# Designing a nanobody against the addiction module toxin RelE

Target, RelE from Oenococcus: MVDNPKFEDIKRADGTSEFFDYLSGLPDKEQAKILSRIKNIEEFGIQIAQQNQWVAYLDDNLYEIRSRVGNSQQREIYFRLERNVYKITHGFIKKTRKTPPKELRHAQEVKKRFLKDWQKQKQSND

Starting nanobody, numbered sequentially rather than by an antibody scheme: QVQLVESGGGMVQPGGSLRLSCAASGFTFSEKSMAWVRRAPGKGPEWVSTIFAAADVTYYADSVKGRFTISRDNAKNTLYLQMNSLKPEDTALYYCARKRPGRGGNGIENFGYWGQGTQVTVSS

Predicted complex (target, then binder):
């Protein structure tokens, strides 16, 4: 049996994150839409989320969460860390038809740094 | 006409607990993210915790994580901060705060609405 997906941001030492900064800067309705979408994905699972186009594949274990309020299109890039754990790298407001290359590159860099640090911690705990 | 009124401060010994309240009026409280900010003697303001309006998502400064719990009661238009395992360094004037429209991050300059604060003093 697969546990429901759990989305987590990548926290800085001070307890903030890129996702927290992004979310904090959005209007209230956009914040609510993003958080409700994530909660729905966690409740119903990735398969249903894919079927409803709440998420989409981008590249090499990178995906985006999708939501919209009026003309504002919210995107949050994430990757699968293990089993049911997913890590959100950051979010942005999409102003073009396709995900801007700079956002994909940033997510790739965040994922690379996170996985390197995570592997070091796993080795230390062994 | 935004009004934020903090209460529940007081003097407590290290290891003790306090619960702060913030009564809010003049806006639709249930739709707004809210924060606690503190100002220790001789120091500038420090962000403590944020609660988002949707889904009860919360964030904490690392210095208070595991000891403080932010919560809200939308029916009573009240924000809370439960403070446990208090330390002398938690001594500060605690403010209920709301961000200016369109401002991101948790920099103190992004909070445009503040209460008068409630004093918390932790000493032997």
């Amino acid at each position: 049996m697969v546990d429901n997906p759990k989305f987590e941001d990548i926290k800085r030492a001070d307890g903030t994150s890129e996702f927290f900064d992004y979310l904090s800067g959005l209007p209230d309705k956009e914040q609510a839409k993003i958080l409700s979408r994530i909660k729905n994905i966690e409740e119903f699972g990735i398969q249903i989320a894919q079927q409803n186009q709440w998420v989409a594949y981008l590249d090499d274990n990178l995906y985006e969460i999708r939501s919209r309020v009026g003309n504002s299109q919210q995107r949050e890039i994430y990757f699968r860390l293990e089993r049911n754990v997913y890590k959100i790298t950051h979010g942005f407001i999409k102003k073009t038809r396709k995900t801007p290359p700079k956002e994909l590159r940033h997510a790739q860099e965040v994922k690379k740094r996170f996985l390197k640090d995570w592997q070091k911690q796993k080795q230390s705990n062994d | 006409q935004v009004q934020l009124v903090e209460s529940g401060g007081g003097m407590v010994q290290p290891g003790g607990s306090l619960r702060l309240s913030c009564a809010a009026s003049g806006f639709t409280f249930s739709e707004k993210s809210m924060a606690w900010v503190r100002r220790a003697p001789g120091k500038g303001p420090e962000w403590v915790s944020t609660i988002f309006a949707a889904a009860d998502v919360t964030y904490y400064a690392d210095s208070v994580k595991g000891r403080f719990t932010i919560s809200r009661d939308n029916a009573k238009n009240t924000l809370y901060l439960q403070m446990n395992s208090l330390k002398p360094e938690d001594t500060a004037l605690y403010y209920c705060a709301r961000k200016r429209p369109g401002r991101g991050g948790n920099g103190i300059e992004n909070f445009g609405y503040w209460g008068q604060g409630t004093q918390v003093t932790v000493s032997s």

Every structure and outcome here is computed, and none is measured.

## CDR1 and CDR2

Problem: The binder's F52, in CDR2, rests against target residues F20, L23, S24, Q31 and L35. Before F52L goes on the order sheet, is it predicted to hurt binding?

Solution: Yes, predicted binding suffers badly, and the starting design stays. No reliable bound arrangement emerges for this candidate. Leucine probably cannot cover this largely nonpolar patch as a phenyl ring does.

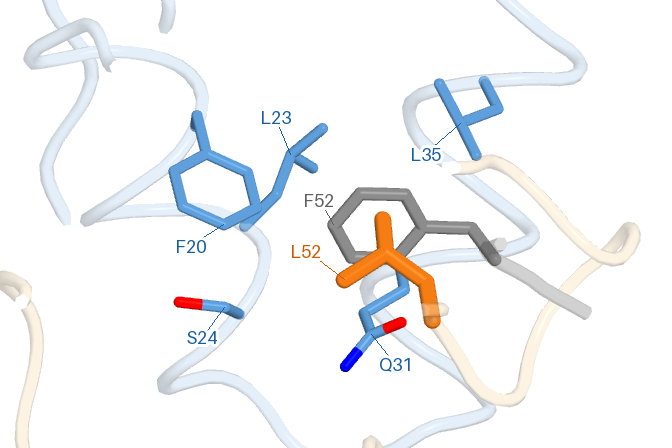
F52L with target F20, L23, S24, Q31 and L35, showing the old side chain in gray, the new in orange and the target's residues in blue. In every panel, a dashed line is a polar contact in that particular model; the discussion ignores those that don't recur across predictions.

Problem: The binder's S33, in CDR1, hydrogen-bonds to target Q31. Would S33Y be expected to mature affinity?

Solution: No, it sharply erodes predicted affinity, so serine stays. The nanobody cannot be placed with confidence. A likely explanation is that tyrosine is too large for a site where serine makes a close polar contact.

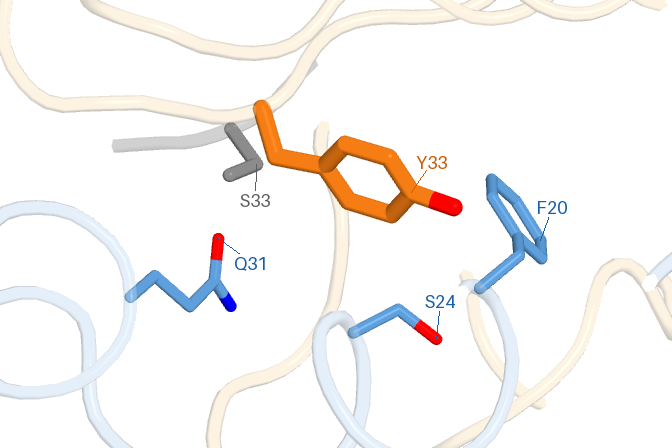
S33Y beside target F20, S24 and Q31.

Problem: The binder's A55, in CDR2, only grazes target L35 and K39. Is the A55L candidate predicted to bind less well than the best design so far?

Solution: No, it is predicted to bind better, and A55L is carried forward. Leucine settles against both residues, probably because it is long enough to reach L35 and the hydrocarbon stem of K39.

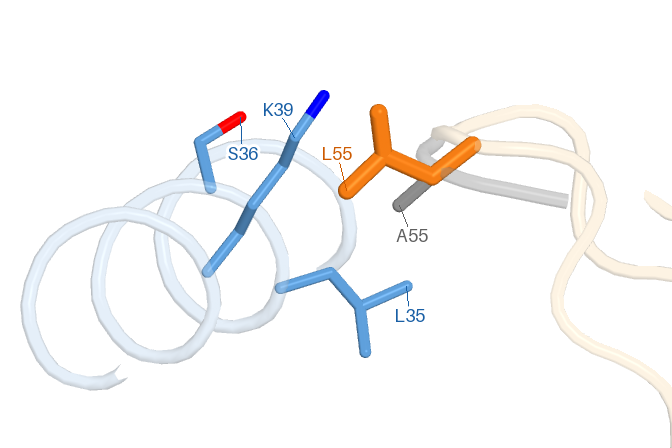
A55L beside target L35, S36 and K39.

## The target's F20 and L35 surface

Problem: The binder's V57, in CDR2, touches target L35, while G107, in CDR3, has no steady target contact. Is V57Y with G107V a predicted upgrade for binding?

Solution: Yes, it is a predicted upgrade, and both mutations are kept. Y57 still meets L35, and V107 reaches target F20. Elsewhere, the binder's R103 gains packing against target P27, a salt bridge to E30 and a hydrogen bond to S72, while the binder's K99 leaves target S24. A better-seated CDR3 may explain the gain, but this candidate alone cannot divide the credit.

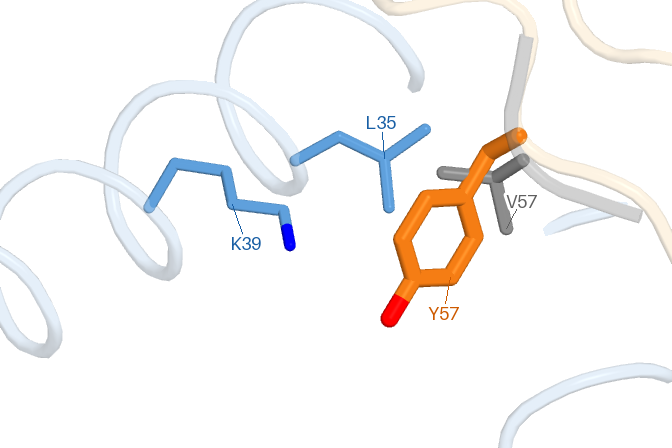
V57Y beside target L35 and K39.

Problem: In the best design so far, the binder's N106, in CDR3, makes no lasting target contact. Assess whether N106F damages modelled binding.

Solution: It does; modelled binding suffers greatly, and asparagine stays. F106 meets target S24, but the nanobody shifts. Its S33 loses a backbone hydrogen bond to target D28, and its W47 and Y59 lose packing against target T16 and D9, respectively. Accommodating the ring seems to cost more than it adds.

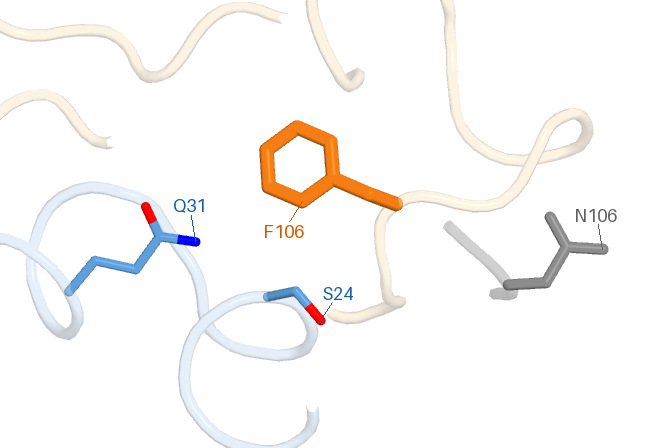
N106F with target S24 and Q31, the earlier binder superimposed on the new pose.

Problem: The binder's S33 hydrogen-bonds to target Q31 and, through its backbone, D28. Its F52 lies against target F20, L23, Q31 and L35. Should predicted binding make S33I with F52W a priority?

Solution: No, set it aside; predicted binding falls steeply. W52 keeps the old ring's partners and adds target S24, but I33 only brushes Q31. The salt bridge from binder K32 to target D28 disappears, as does packing of binder W47 and A54 against target T16 and L35. Lost hydrogen bonds, extra bulk or both could be responsible.

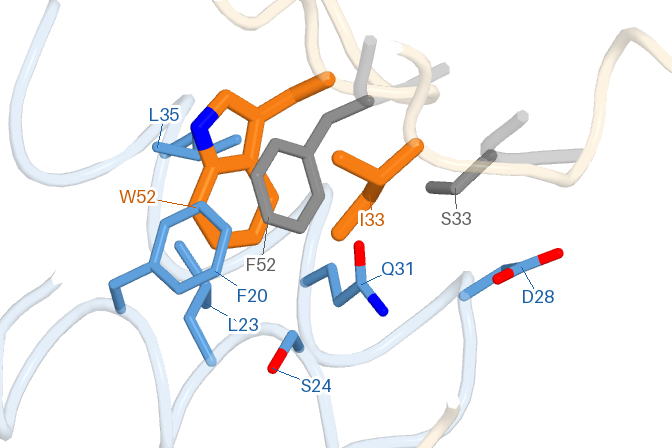
F52W and S33I with target F20, L23, S24, D28, Q31 and L35.

Problem: The binder's L55 contacts target L35 and K39, and its V107 contacts target F20. Before we order L55A with V107P, is the pair expected to hurt binding?

Solution: Yes, predicted binding suffers, and neither mutation is kept. P107 still meets F20, and A55 touches K39 and forms a backbone hydrogen bond to it. However, binder positions 54 and 55 both lose L35, binder D62 leaves target A13, and binder K65 approaches the like-charged target K11. The decline fits the earlier advantage of leucine at 55, though proline may contribute.

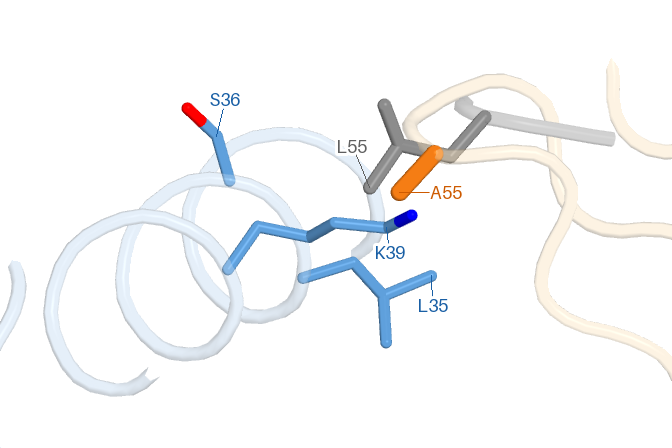
L55A beside target L35, S36 and K39.

## CDR3 and the target loop around P27

Problem: The binder's G105, in CDR3, has no steady partner on the target. Would G105N count as affinity-maturing in the predictions?

Solution: No, predicted affinity stays about flat, and glycine remains. N105 finds no steady partner either. The binder's R103 trades target P27 and E30 for hydrogen bonds to the backbone of D21 and Y22. Binder K99 gains target G25, and binder D62 loses target A13. These exchanges may roughly cancel.

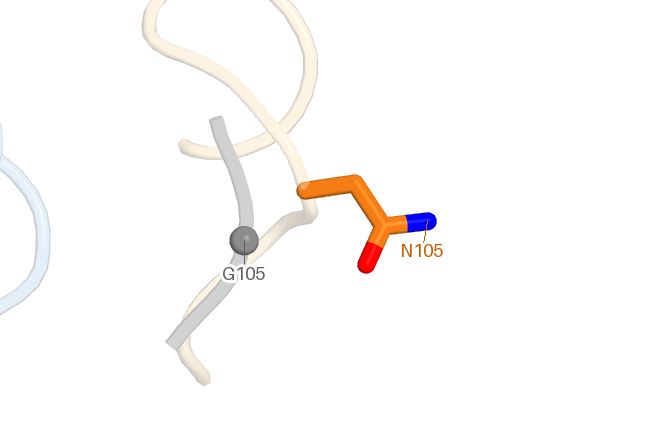
G105N, with no target residue near enough to be drawn.

Problem: The binder's R103, in CDR3, lies against target P27, forms a salt bridge with E30 and hydrogen-bonds to S72. Is the R103S candidate expected to bind less well than the best design so far?

Solution: Yes, far less well in the prediction, so arginine stays. Serine merely skims target G25 and L26. Binder K99 picks up target Q31, but binder S33 loses its backbone bond to target D28. Arginine's reach and positive charge probably both help at this site.

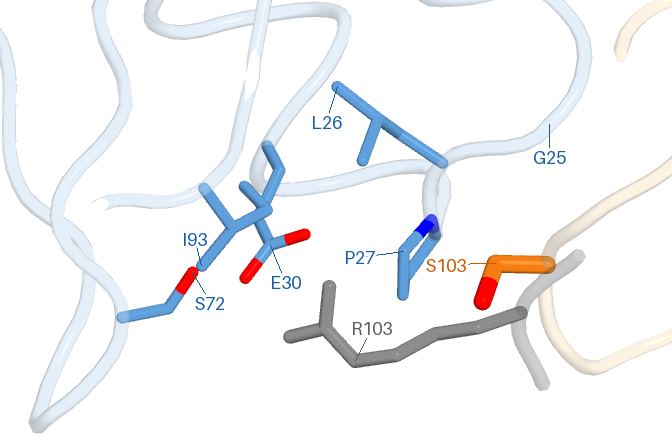
R103S with target G25, L26, P27, E30, S72 and I93.

Problem: The binder's L55 sits against target L35 and K39, while its R103 engages target P27, E30 and S72. Is L55K with R103K an upgrade for predicted binding?

Solution: No, it is a large predicted downgrade, with no dependable bound structure, and is dropped. K55 might repel target K39, and K103 keeps the charge but lacks arginine's flat, hydrogen-bonding tip. Either mutation could be at fault.

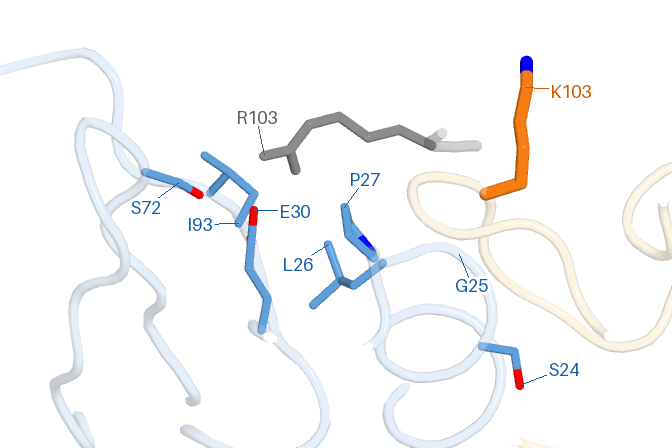
R103K superimposed on the earlier design's pose, with target S24, G25, L26, P27, E30, S72 and I93.

Problem: In CDR3, the binder's V107 touches target F20, and its N110 rests on target S24 and hydrogen-bonds to that residue's backbone. Assess whether V107R with N110H damages computed binding.

Solution: It does; computed binding drops sharply, and neither is retained. R107 contacts target T16 and F20 and forms a salt bridge with D21, but sits near the target's positive R12. H110 keeps the hydrogen bond and leans on target G25, while binder S33 loses its backbone bond to target D28. Repulsion may outweigh the new salt bridge, although the histidine's effect cannot be separated.

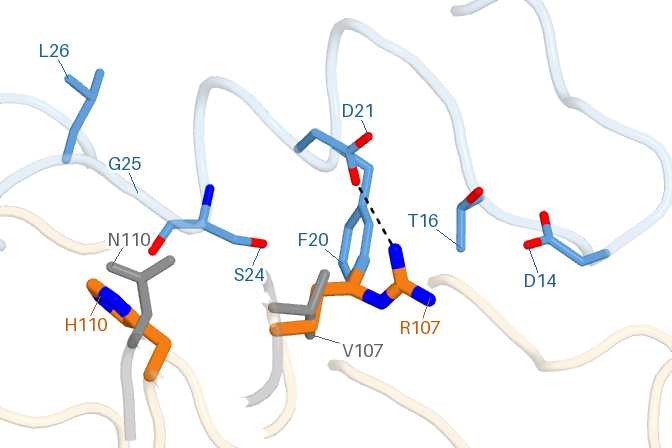
V107R and N110H with target D14, T16, F20, D21, S24, G25 and L26.

## Contacts across CDR2 and CDR3

Problem: The binder's Y57, in CDR2, leans on target L35. Do the predictions give a reason to prioritize Y57V?

Solution: Yes, prioritize it; predicted binding rises, and V57 is carried forward. Valine also touches L35, so the contacts do not explain the gain. This candidate differs from the earlier A55L design only by G107V, which shows that valine at 107 improves the prediction without the tyrosine.

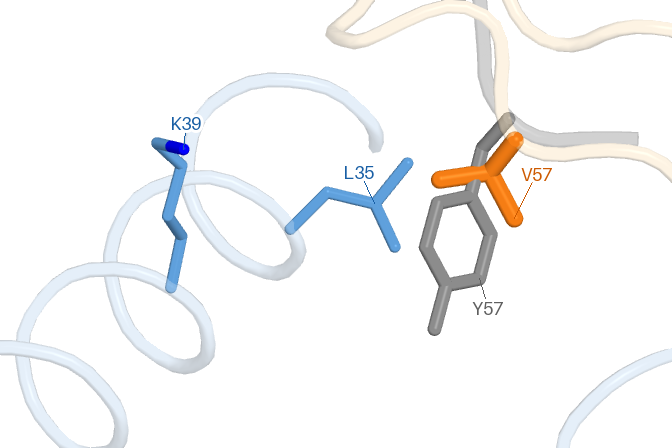
Y57V beside target L35 and K39.

Problem: With V57 in place, the binder's R103 touches target P27 and pairs with E30. Before ordering R103S in this background, should we expect it to hurt binding?

Solution: Yes, predicted binding again suffers heavily, and R103 stays. Serine hardly reaches target G25. Binder K99 gains contacts with target S24 and the L26 backbone, but binder S33 and G104 lose their backbone bonds to target D28 and G25. This suggests that arginine also steadies nearby contacts.

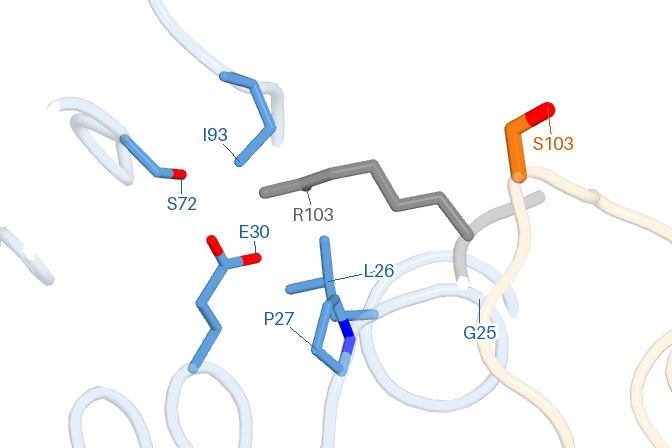
R103S among target G25, L26, P27, E30, S72 and I93.

Problem: The binder's N110, in CDR3, now simply rests against target S24. Would N110T be predicted to mature affinity?

Solution: No, predicted affinity is essentially level, and asparagine is retained. Threonine makes only glancing contact with target S24 and G25, which suggests that close packing here matters little.

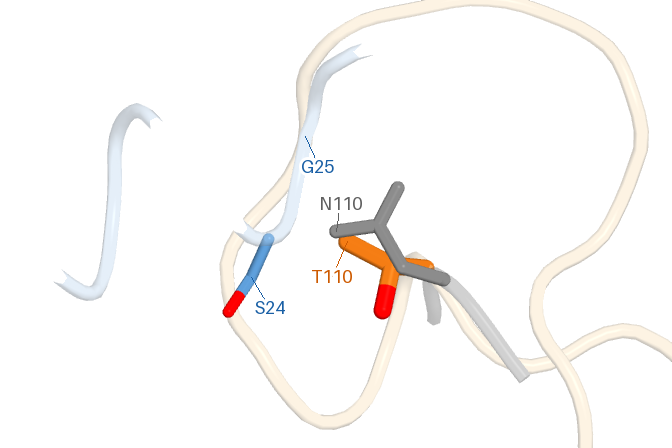
N110T beside target S24 and G25.

Problem: The binder's F52 nestles among target F20, L23, Q31 and L35. Does the F52I candidate have weaker predicted binding than the best design so far?

Solution: Yes, predicted binding is much weaker, and phenylalanine stays. No trustworthy complex emerges. As with leucine, hydrophobicity alone seems insufficient without the ring's size and flat shape.

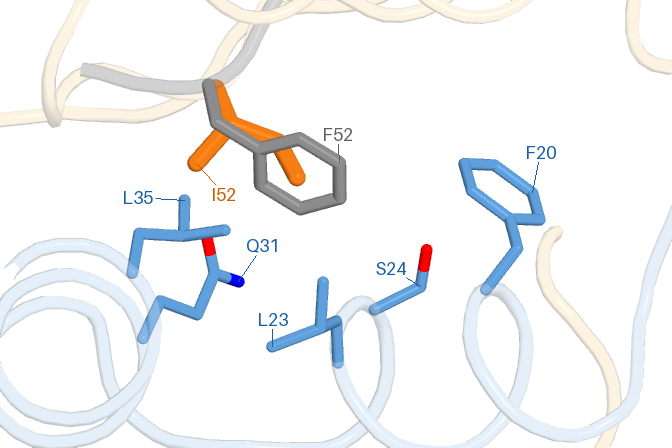
F52I with target F20, L23, S24, Q31 and L35.

Problem: The binder's G104, in CDR3, shares a backbone-to-backbone hydrogen bond with target G25. Is G104S an upgrade for modelled binding?

Solution: No, it is a modelled downgrade, and glycine stays. The bond survives, and binder N110 even gains one to the backbone of target S24, so the contacts do not account for the loss. The loop may favor a backbone shape that glycine adopts more easily.

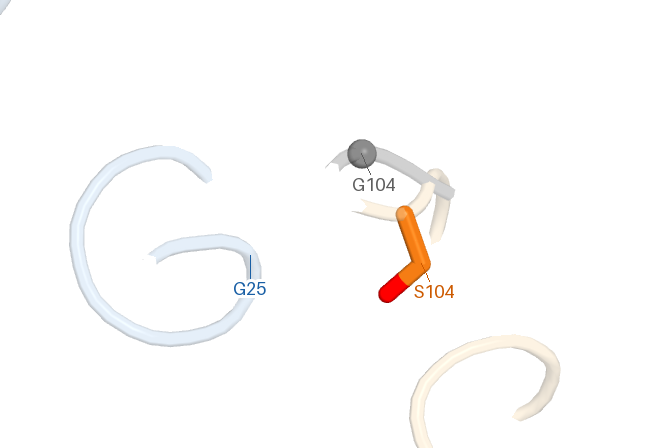
G104S beside target G25.

## What RelE wants from a binder

The best design overall is the starting nanobody with A55L and G107V. Its predicted binding is far better than the start's, and its interface is modelled with confidence.

Final sequence: QVQLVESGGGMVQPGGSLRLSCAASGFTFSEKSMAWVRRAPGKGPEWVSTIFAALDVTYYADSVKGRFTISRDNAKNTLYLQMNSLKPEDTALYYCARKRPGRGGNVIENFGYWGQGTQVTVSS

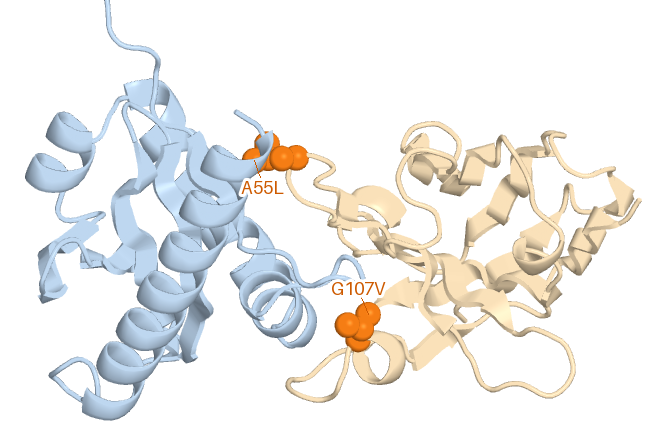
The whole final complex, with the target pale blue, the binder pale orange and the side chains that differ from the start as orange spheres.

The predictions favor nonpolar coverage of target F20 and L35. On the binder, phenylalanine at 52 spans both, leucine at 55 reaches target L35 and K39, and valine suits 107 and outperforms tyrosine at 57. The binder's W47, T50, A54 and Y59 complete this surface, though they are not varied here.

Around that core, the predictions favor a small polar serine at binder position 33, facing target D28 and Q31, and a long, positive arginine at 103, facing target P27 and E30. Glycine is preferred over serine at binder position 104, while 105 and 110 each tolerate the one substitution tried alone.

They disfavor leucine or isoleucine at binder position 52, tyrosine at 33, phenylalanine at 106 and serine at 103. Positive charges at 55 and 107, near target K39 and R12, also look risky, although each is tested only alongside another mutation.